# Tuning a nanobody against a viral A-type inclusion protein

The target is a viral A-type inclusion protein from Bacteroidota, possibly just one domain of it: MIKKILLPLFAFSLVMACNNEGKEEQDEQESKNEVAKTPVDSLYEEVMSGHDEVMPKMGKVRGAQARAKVLLDSISQLPLKAQEAVAGWKKDLESLVSELNNADFSMDKWMTEFKMDSAENDPGLRLKYLAGEKEKVMKVKDAVLGGLARADSLLKAKTAMQ

The starting nanobody, numbered sequentially rather than by an antibody scheme, is: EVQLVESGGGLVQPGGSLRLSCAASGFTFKIYPMSWVRQAPGKGLEWVADISVSGKYTYYVDSVKGRFTISRDNAKKSLYLQMNSLRAEDTAVYYCARLVPGRGHYGRIDHRGQGTLVTVSS

Computed backbone of the complex, before any changes:
């Protein structure tokens, strides 16, 4: 019974609060003449949200790669006994460089292959295409965010060991 | 045909404000991230601000943070740049730019307009 009263207001709010416009909560103030988001529009926004969350972090990915490589170079210049003392950390840094390289490559590959206007005039085909691209960009997002989180952990651990 | 037409430039004193507009046509505006870039006399292009397709995410070059605000109206197919507390160093031709996925903050520029001149001088 409560859901029936809330449903009309919620449905009307969603139609009027089209997130396609997405600016600082301005979307809720607009009239009924605002264009409601289609399923295609909603799915496209999800795909692009994945891109938009990750793209600004790619500088951090490259920065973490560079820091890890500098540390690996420094380790390689230590006496062998000192290198053995940090062998586990060295191995983790090498793994991190590989992980960040793969994340960077995956982002470039997705951006190169993604067609923003694919099947623009066929809603059914466009939905199918965008559903596949959402899965791809979410995997790229997970790889980038996971790599950055591990970079933070490994570089923080190095600082603590000093 | 992709068209981006900038307007709202002019001569303004330091500390003044201007609002730039960009009218887009010939493409589906709402699916493209957009950017303002500028070119000062004798300089290369400088990125100023980017905005996501929904307008939810914005990014600025450090020199304009807190002074400039990028916005978009997808229903009107328009991009805006509110410029406050203008400085002589902001003197440039300002271009509206369409982005596609690629290297950069929100991507790479694939089209830009003719530009609008902003002159900040006493």
């Amino acid at each position: 019974m409560i859901k029936k009263i809330l449903l009309p207001l919620f449905a009307f709010s969603l139609v009027m609060a089209c997130n396609n416009e997405g600016k600082e909560e301005q979307d809720e103030q607009e009239s009924k003449n605002e264009v409601a988001k289609t399923p295609v529009d909603s799915l496209y926004e999800e795909v692009m949200s994945g891109h938009d969350e990750v793209m600004p972090k790619m500088g951090k990915v490259r920065g973490a790669q560079a820091r890890a490589k500098v540390l690996l170079d420094s380790i390689s210049q230590l006496p062998l006994k000192a290198q053995e003392a940090v062998a586990g950390w060295k191995k983790d840094l090498e793994s991190l460089v590989s992980e960040l390289n793969n994340a960077d490559f995956s982002m470039d590959k997705w951006m190169t292959e993604f067609k923003m206007d694919s099947a623009e005039n066929d809603p059914g085909l466009r939905l199918k295409y965008l559903a596949g691209e959402k899965e791809k960009v979410m995997k790229v997002k997970d790889a980038v965010l996971g790599g950055l989180a591990r970079a933070d952990s490994l570089l923080k651990a190095k600082t603590a060991m000093q | 045909e992709v068209q981006l037409v900038e307007s709202g430039g002019g001569l303004v004193q330091p500390g003044g404000s201007l609002r730039l507009s960009c009218a887009a046509s010939g493409f589906t505006f709402k699916i493209y991230p957009m950017s303002w870039v500028r070119q000062a006399p004798g300089k290369g292009l400088e990125w100023v601000a980017d905005i996501s397709v929904s307008g939810k995410y914005t990014y600025y070059v450090d020199s304009v943070k807190g002074r400039f605000t990028i916005s978009r109206d997808n229903a009107k197919k328009s991009l805006y740049l509110q410029m406050n507390s203008l400085r002589a160093e902001d003197t440039a031709v300002y271009y509206c730019a369409r982005l596609v996925p690629g290297r950069g903050h929100y991507g790479r520029i694939d089209h830009r307009g003719q530009g609008t001149l902003v002159t900040v001088s006493s």

All structures and shifts in binding described here are computed, and none has been checked by measurement.

## 1. Y32L, P33E and G104R

In the binder's CDR1 loop, Y32 rests on target M116 and P33 on target M48, while G104 in CDR3 grazes target M55. Basically, these changes push predicted binding far downward. No reliable pose emerges, so the cause is unclear, and the starting design remains the parent.

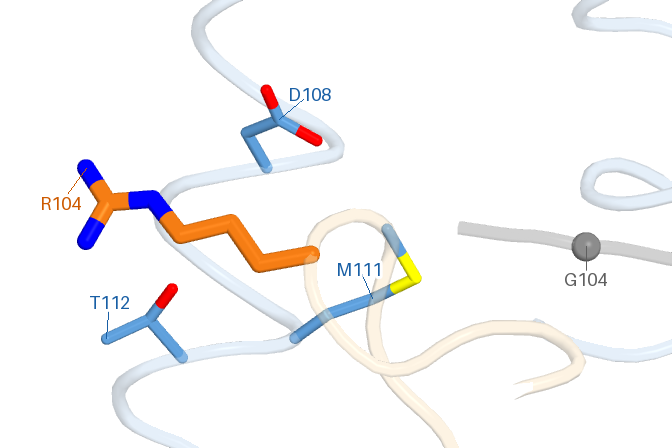
G104R overlaid on the parent's pose, with the old residue gray, the new one orange, and target D108, M111 and T112 blue. In every panel, a dashed line is a polar contact in that particular model; the text counts only contacts that most of the models share.

## 2. I31V, L99S and R103M

Binder I31 lies against target Y44 and D117, with a backbone hydrogen bond to Y44. L99 brushes target M116, and R103 forms salt bridges with target D104 and D108. As for this trio, the binder ends up binding worse in the prediction. Its placement is uncertain, and no single change can be blamed.

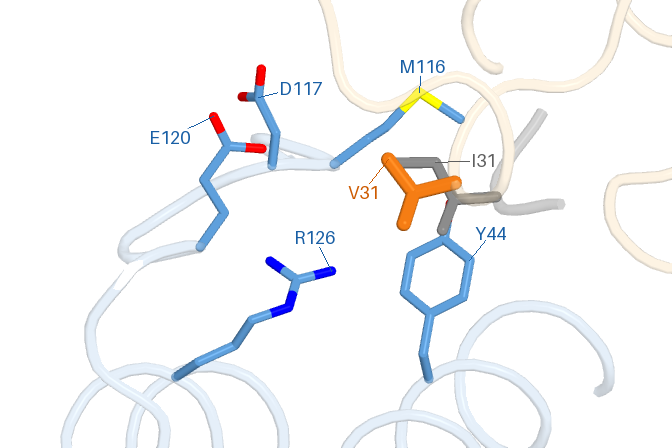
I31V beside target Y44, M116 and D117.

## 3. K30S, I31V and R103Y

Binder K30 pairs with target D41, I31 sits on target Y44, and R103 pairs with target D104 and D108. Predicted binding after these changes deteriorates sharply, leaving no dependable pose. Removing salt bridges from both CDR1 and CDR3 is a plausible cause.

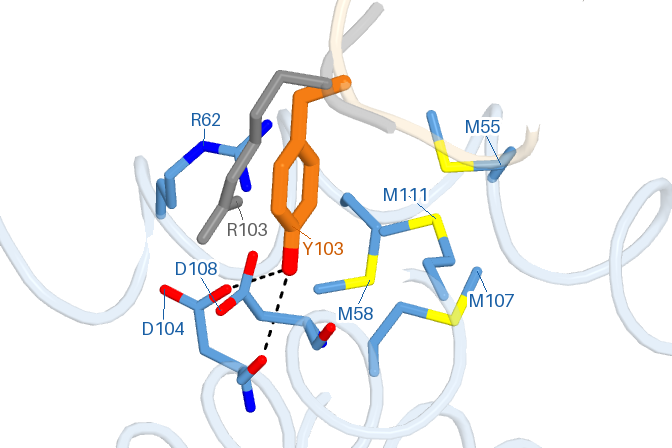
R103Y among target R62, D104 and D108.

## 4. I31P, Y57T and G104D

Binder I31 contacts target Y44 and D117, Y57 has no consistent partner, and G104 skims target M55. Basically, the combination sends modelled binding steeply downward. The pose is unresolved, though proline could distort the CDR1 backbone beside target Y44.

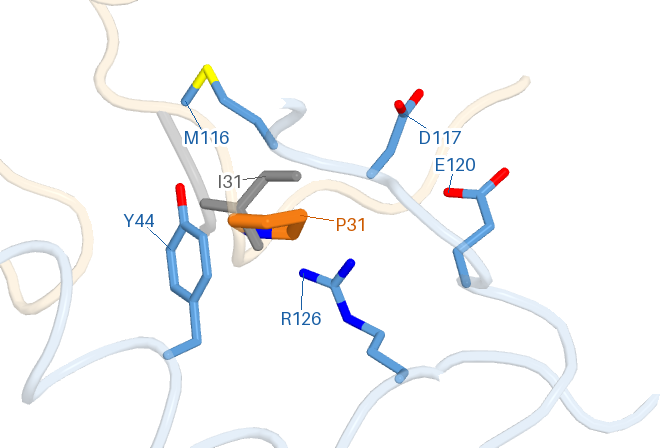
I31P near target Y44, D117 and E120.

## 5. G102S

Binder G102 lightly touches target M55 and M111. With serine here, the binder ends up with better predicted binding, and this variant becomes the parent.

S102 makes the same faint contacts, but the pose shifts and binder K30 now packs against target D41. Serine is less flexible than glycine and may steady CDR3, although its own contacts do not explain the gain.

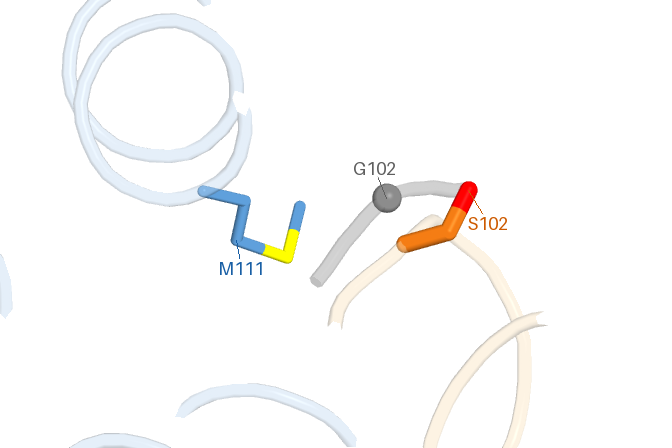
G102S next to target M111.

## 6. S52H, V53A and S102Y

In CDR2, binder S52 grazes target D52 and V53 nestles against target Y44 and M48. S102 brushes target M55 and M111. Computed binding after these changes deteriorates greatly. There is no trustworthy pose, but lost valine packing or crowding by the new rings could contribute.

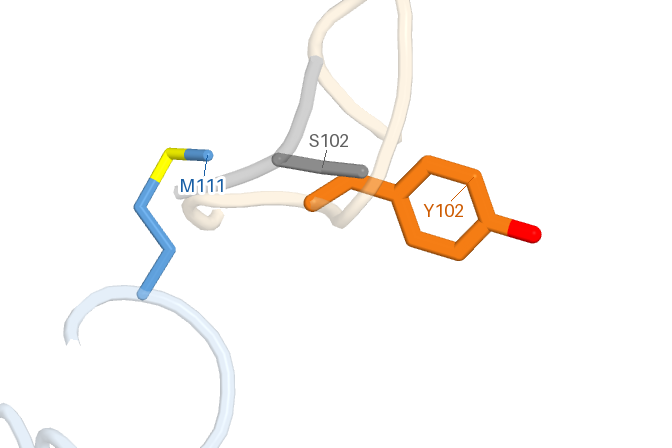
S102Y overlaid on the parent's pose, with target M111.

## 7. R103Y

Binder R103 forms salt bridges with target D104 and D108, despite the like charge of target R62 nearby. Basically, tyrosine pushes predicted binding downward.

In a shifted pose, Y103 lies against target R62, D108 and M111 and hydrogen-bonds to D104, while binder K30 loses its packing on target D41. The new contacts apparently cannot replace charge pairing with this acidic patch.

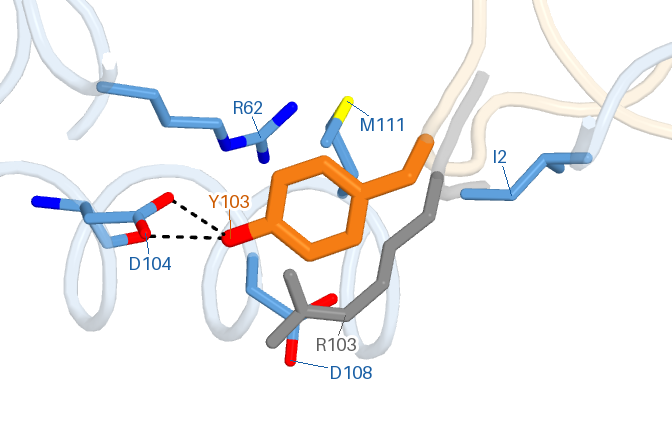
R103Y with target R62, D104, D108 and M111, the parent overlaid on the new pose.

## 8. S52N

Binder S52 only just reaches target D52. As for S52N, the binder is predicted to bind about as well as before, so the parent stays. The pose shifts and N52 hydrogen-bonds to target D52, perhaps gaining little over the bonds both would otherwise make with water.

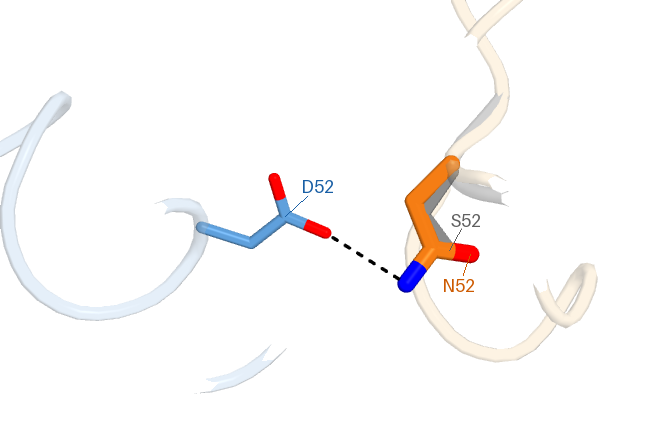
S52N with target D52, the parent overlaid on the new pose.

## 9. Y32N, S102M and G104W

Binder Y32 leans on target M116, while S102 and G104 sit at the edge of target M55. Modelled binding after these changes deteriorates.

In a different pose, M102 packs against target M48, W110, M111 and F114 and makes a backbone hydrogen bond to H51. W104 covers target D52 and M55, but N32 has no stable partner. Losing the tyrosine may outweigh the added packing.

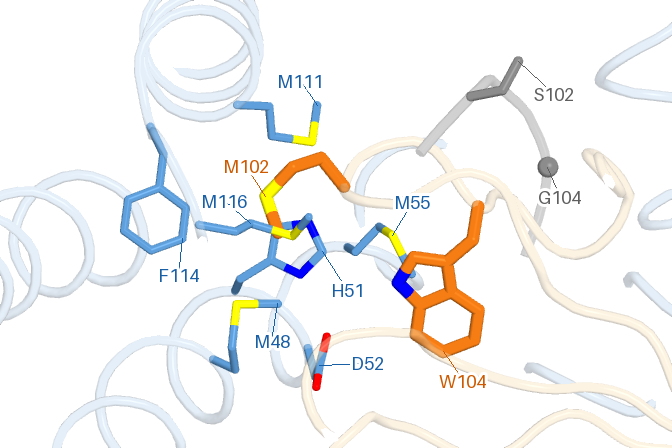
S102M and G104W with target M48, D52, M55 and M111, the parent overlaid on the new pose.

## 10. T28K, I31K and V100F

Binder T28 hydrogen-bonds to target E120, I31 contacts target Y44, M116 and D117, and V100 also rests on M116. Basically, this set drives predicted binding far downward. No convincing pose forms; despite the nearby acids, lysine may be a poor substitute for the nonpolar I31.

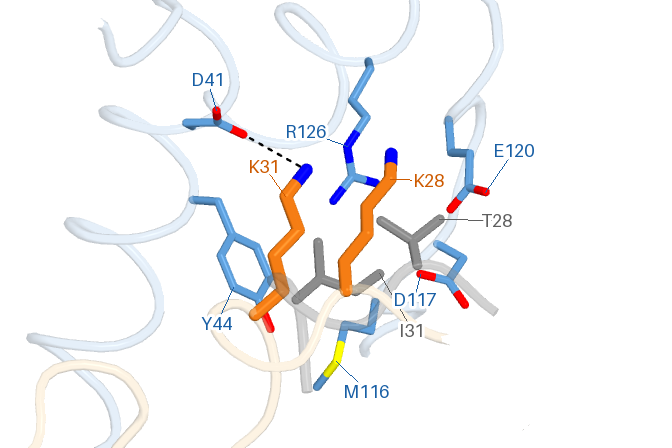
I31K and T28K near target Y44, D117 and E120.

## 11. S52T, S54R and Y106P

Binder S52 brushes target D52, Y106 packs against it, and S54 rests on target E45. With these changes, the binder ends up with weaker predicted binding.

The pose shifts, and R54 forms a salt bridge with target E45 but approaches the positive target K37. T52 adds no packing, and P106 loses steady contact. Repulsion and lost packing may outweigh the new charge pair.

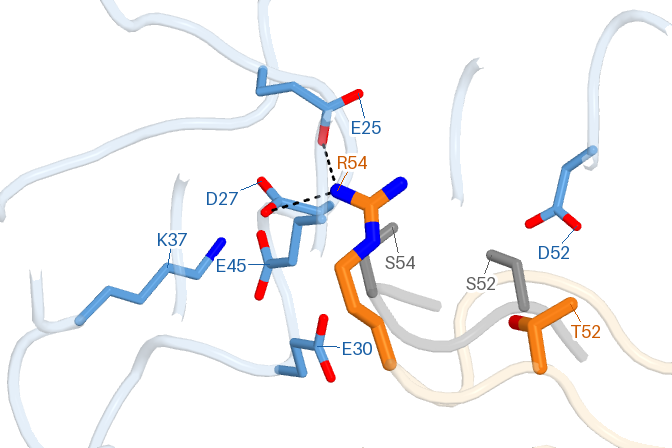
S54R and S52T with target E30, K37, E45 and D52.

## 12. S54A, Y57A and P101S

In the parent, S54 lies against target E45, Y57 against target D52, and P101 against target M111 and M116. Expected binding after these changes falls steeply. The binder sits differently, with A54 and S101 making only glancing contacts and A57 none that last. Thinning several contacts at once probably costs too much.

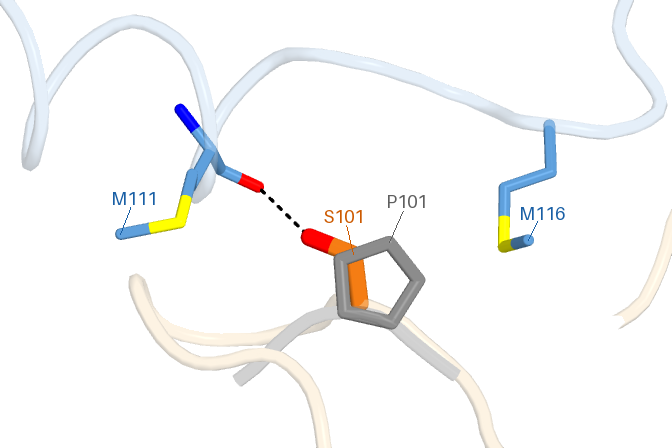
P101S with target M111 and M116, the parent overlaid on the new pose.

## 13. I31L, S52M and P101N

Binder I31 packs against target Y44, M116 and D117, S52 grazes target D52, and P101 rests on target M111 and M116. Basically, these changes push predicted binding upward, and all three carry forward.

In a new pose, L31 keeps the backbone hydrogen bond to target Y44 and lies against Y44, D117 and E120. M52 packs against target D52, while N101 only skims target M111, T112 and M116. A better fit at 31 or 52 may offset the looser 101, but their effects cannot be separated.

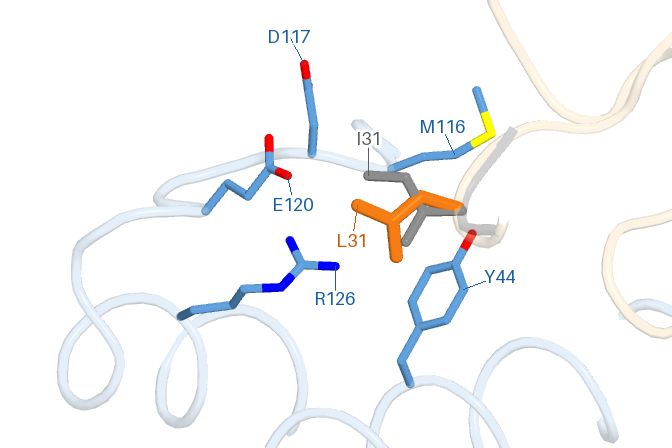
I31L with target Y44, D117 and E120, the parent overlaid on the new pose.

## 14. R108E

Binder R108 has marginal contact with target I2. As for reversing its charge, predicted binding ends up about the same, and the change is not kept. The pose shifts and E108 finds no regular partner, suggesting a peripheral position.

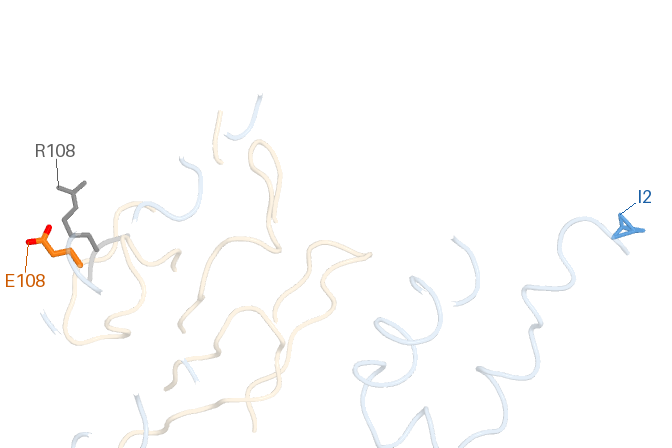
R108E with target I2.

## 15. L99A, N101L and G104S

All three binder residues make only light contact: L99 with target M116, N101 with target M111, T112 and M116, and G104 with target M55. Computed binding after these changes improves, making this variant the parent.

L101 settles against target M48, H51, W110 and M111, and the shifted pose restores binder R103's salt bridge with target D104. A99 still grazes target M116, and S104 has no steady partner. Leucine filling a largely hydrophobic patch is a likely contributor, though the other changes could help by reshaping the loop.

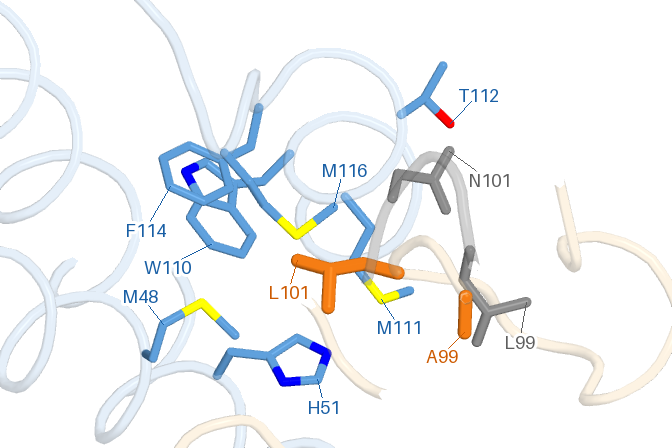
N101L and L99A with target M48, H51, W110, M111 and M116.

## 16. L101K

Binder L101 sits among target M48, H51, W110 and M111. Basically, lysine pushes predicted binding sharply downward. No reliable pose remains, probably because burying a charge among these mostly nonpolar side chains is costly.

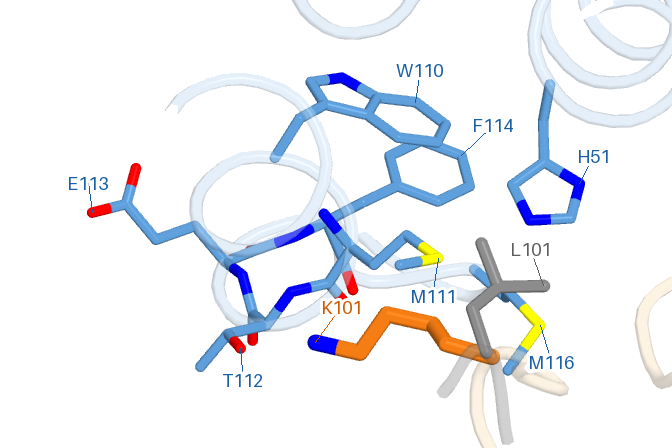
L101K overlaid on the parent's pose, with target H51, W110 and M111.

## 17. Y32N

Binder Y32 lies on target M116 and, in this parent, hydrogen-bonds to target D117. With asparagine, the binder ends up binding far worse in the prediction. N32 scarcely reaches M116, the hydrogen bond is gone, and binder P33 also loses its packing on M116. The short amide seems unable to cover the methionine as a ring does.

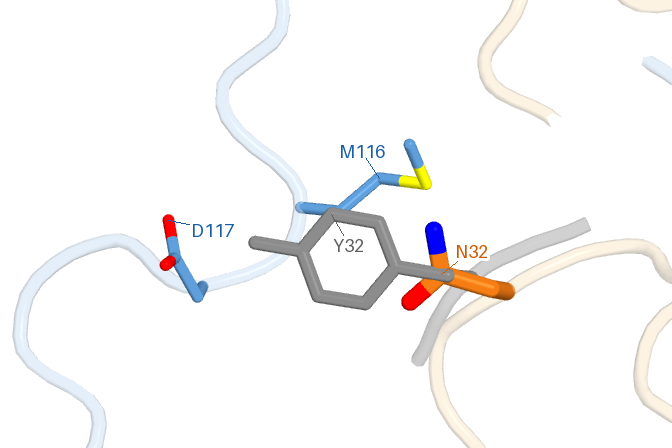
Y32N beside target M116 and D117.

## 18. Y32H

Histidine now replaces the same Y32, the partner of target M116 and D117. Predicted binding after this change remains comparable, and the parent is retained. In a shifted pose, H32 touches both residues only lightly. Those contacts do not explain why it fares better than asparagine, but keeping an aromatic ring may matter.

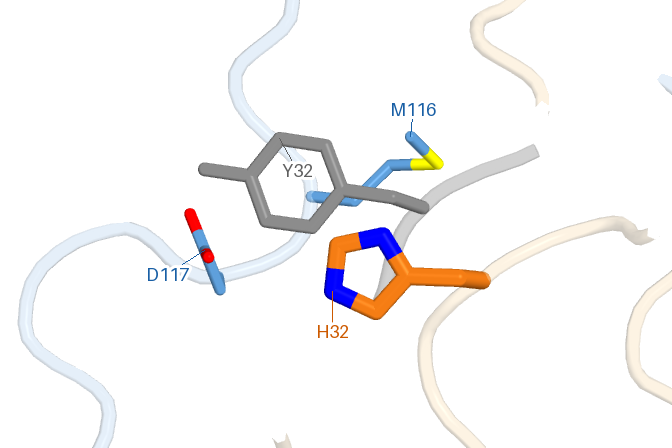
Y32H beside target M116 and D117.

## The resulting design

The best design is variant 15, predicted to bind far better than the start. It carries I31L, S52M, L99A, P101L, G102S and G104S.

Its sequence is: EVQLVESGGGLVQPGGSLRLSCAASGFTFKLYPMSWVRQAPGKGLEWVADIMVSGKYTYYVDSVKGRFTISRDNAKKSLYLQMNSLRAEDTAVYYCARAVLSRSHYGRIDHRGQGTLVTVSS

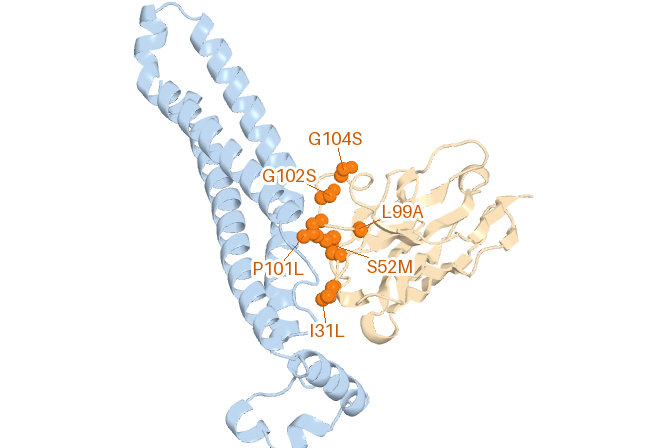
The final complex, with the target pale blue, the binder pale orange and side chains that differ from the start as orange spheres.

## What this target wants

The predictions favor hydrophobic packing flanked by charge pairs. In CDR3, that means leucine at 101 against target M48, H51, W110 and M111, and arginine at 103 facing target D104 and D108. Between them, serine is preferred to glycine.

In CDR1, the favored design has an aromatic ring at 32 beside target M116, either tyrosine or histidine, and an aliphatic side chain at 31 against target Y44. Binder K30 pairs with target D41, and T28 hydrogen-bonds to target E120. In CDR2, V53 covers target Y44 and M48, while M52 and Y57 lie against target D52. Apart from position 32, these CDR1 and CDR2 choices rest on modelled contacts and combined changes, so they are less certain.

The predictions argue against lysine at 101, asparagine at 32, trading the charge at 103 for tyrosine, and trimming several packing residues together. An added hydrogen bond or salt bridge does not guarantee better predicted binding, especially when existing packing is lost along the way.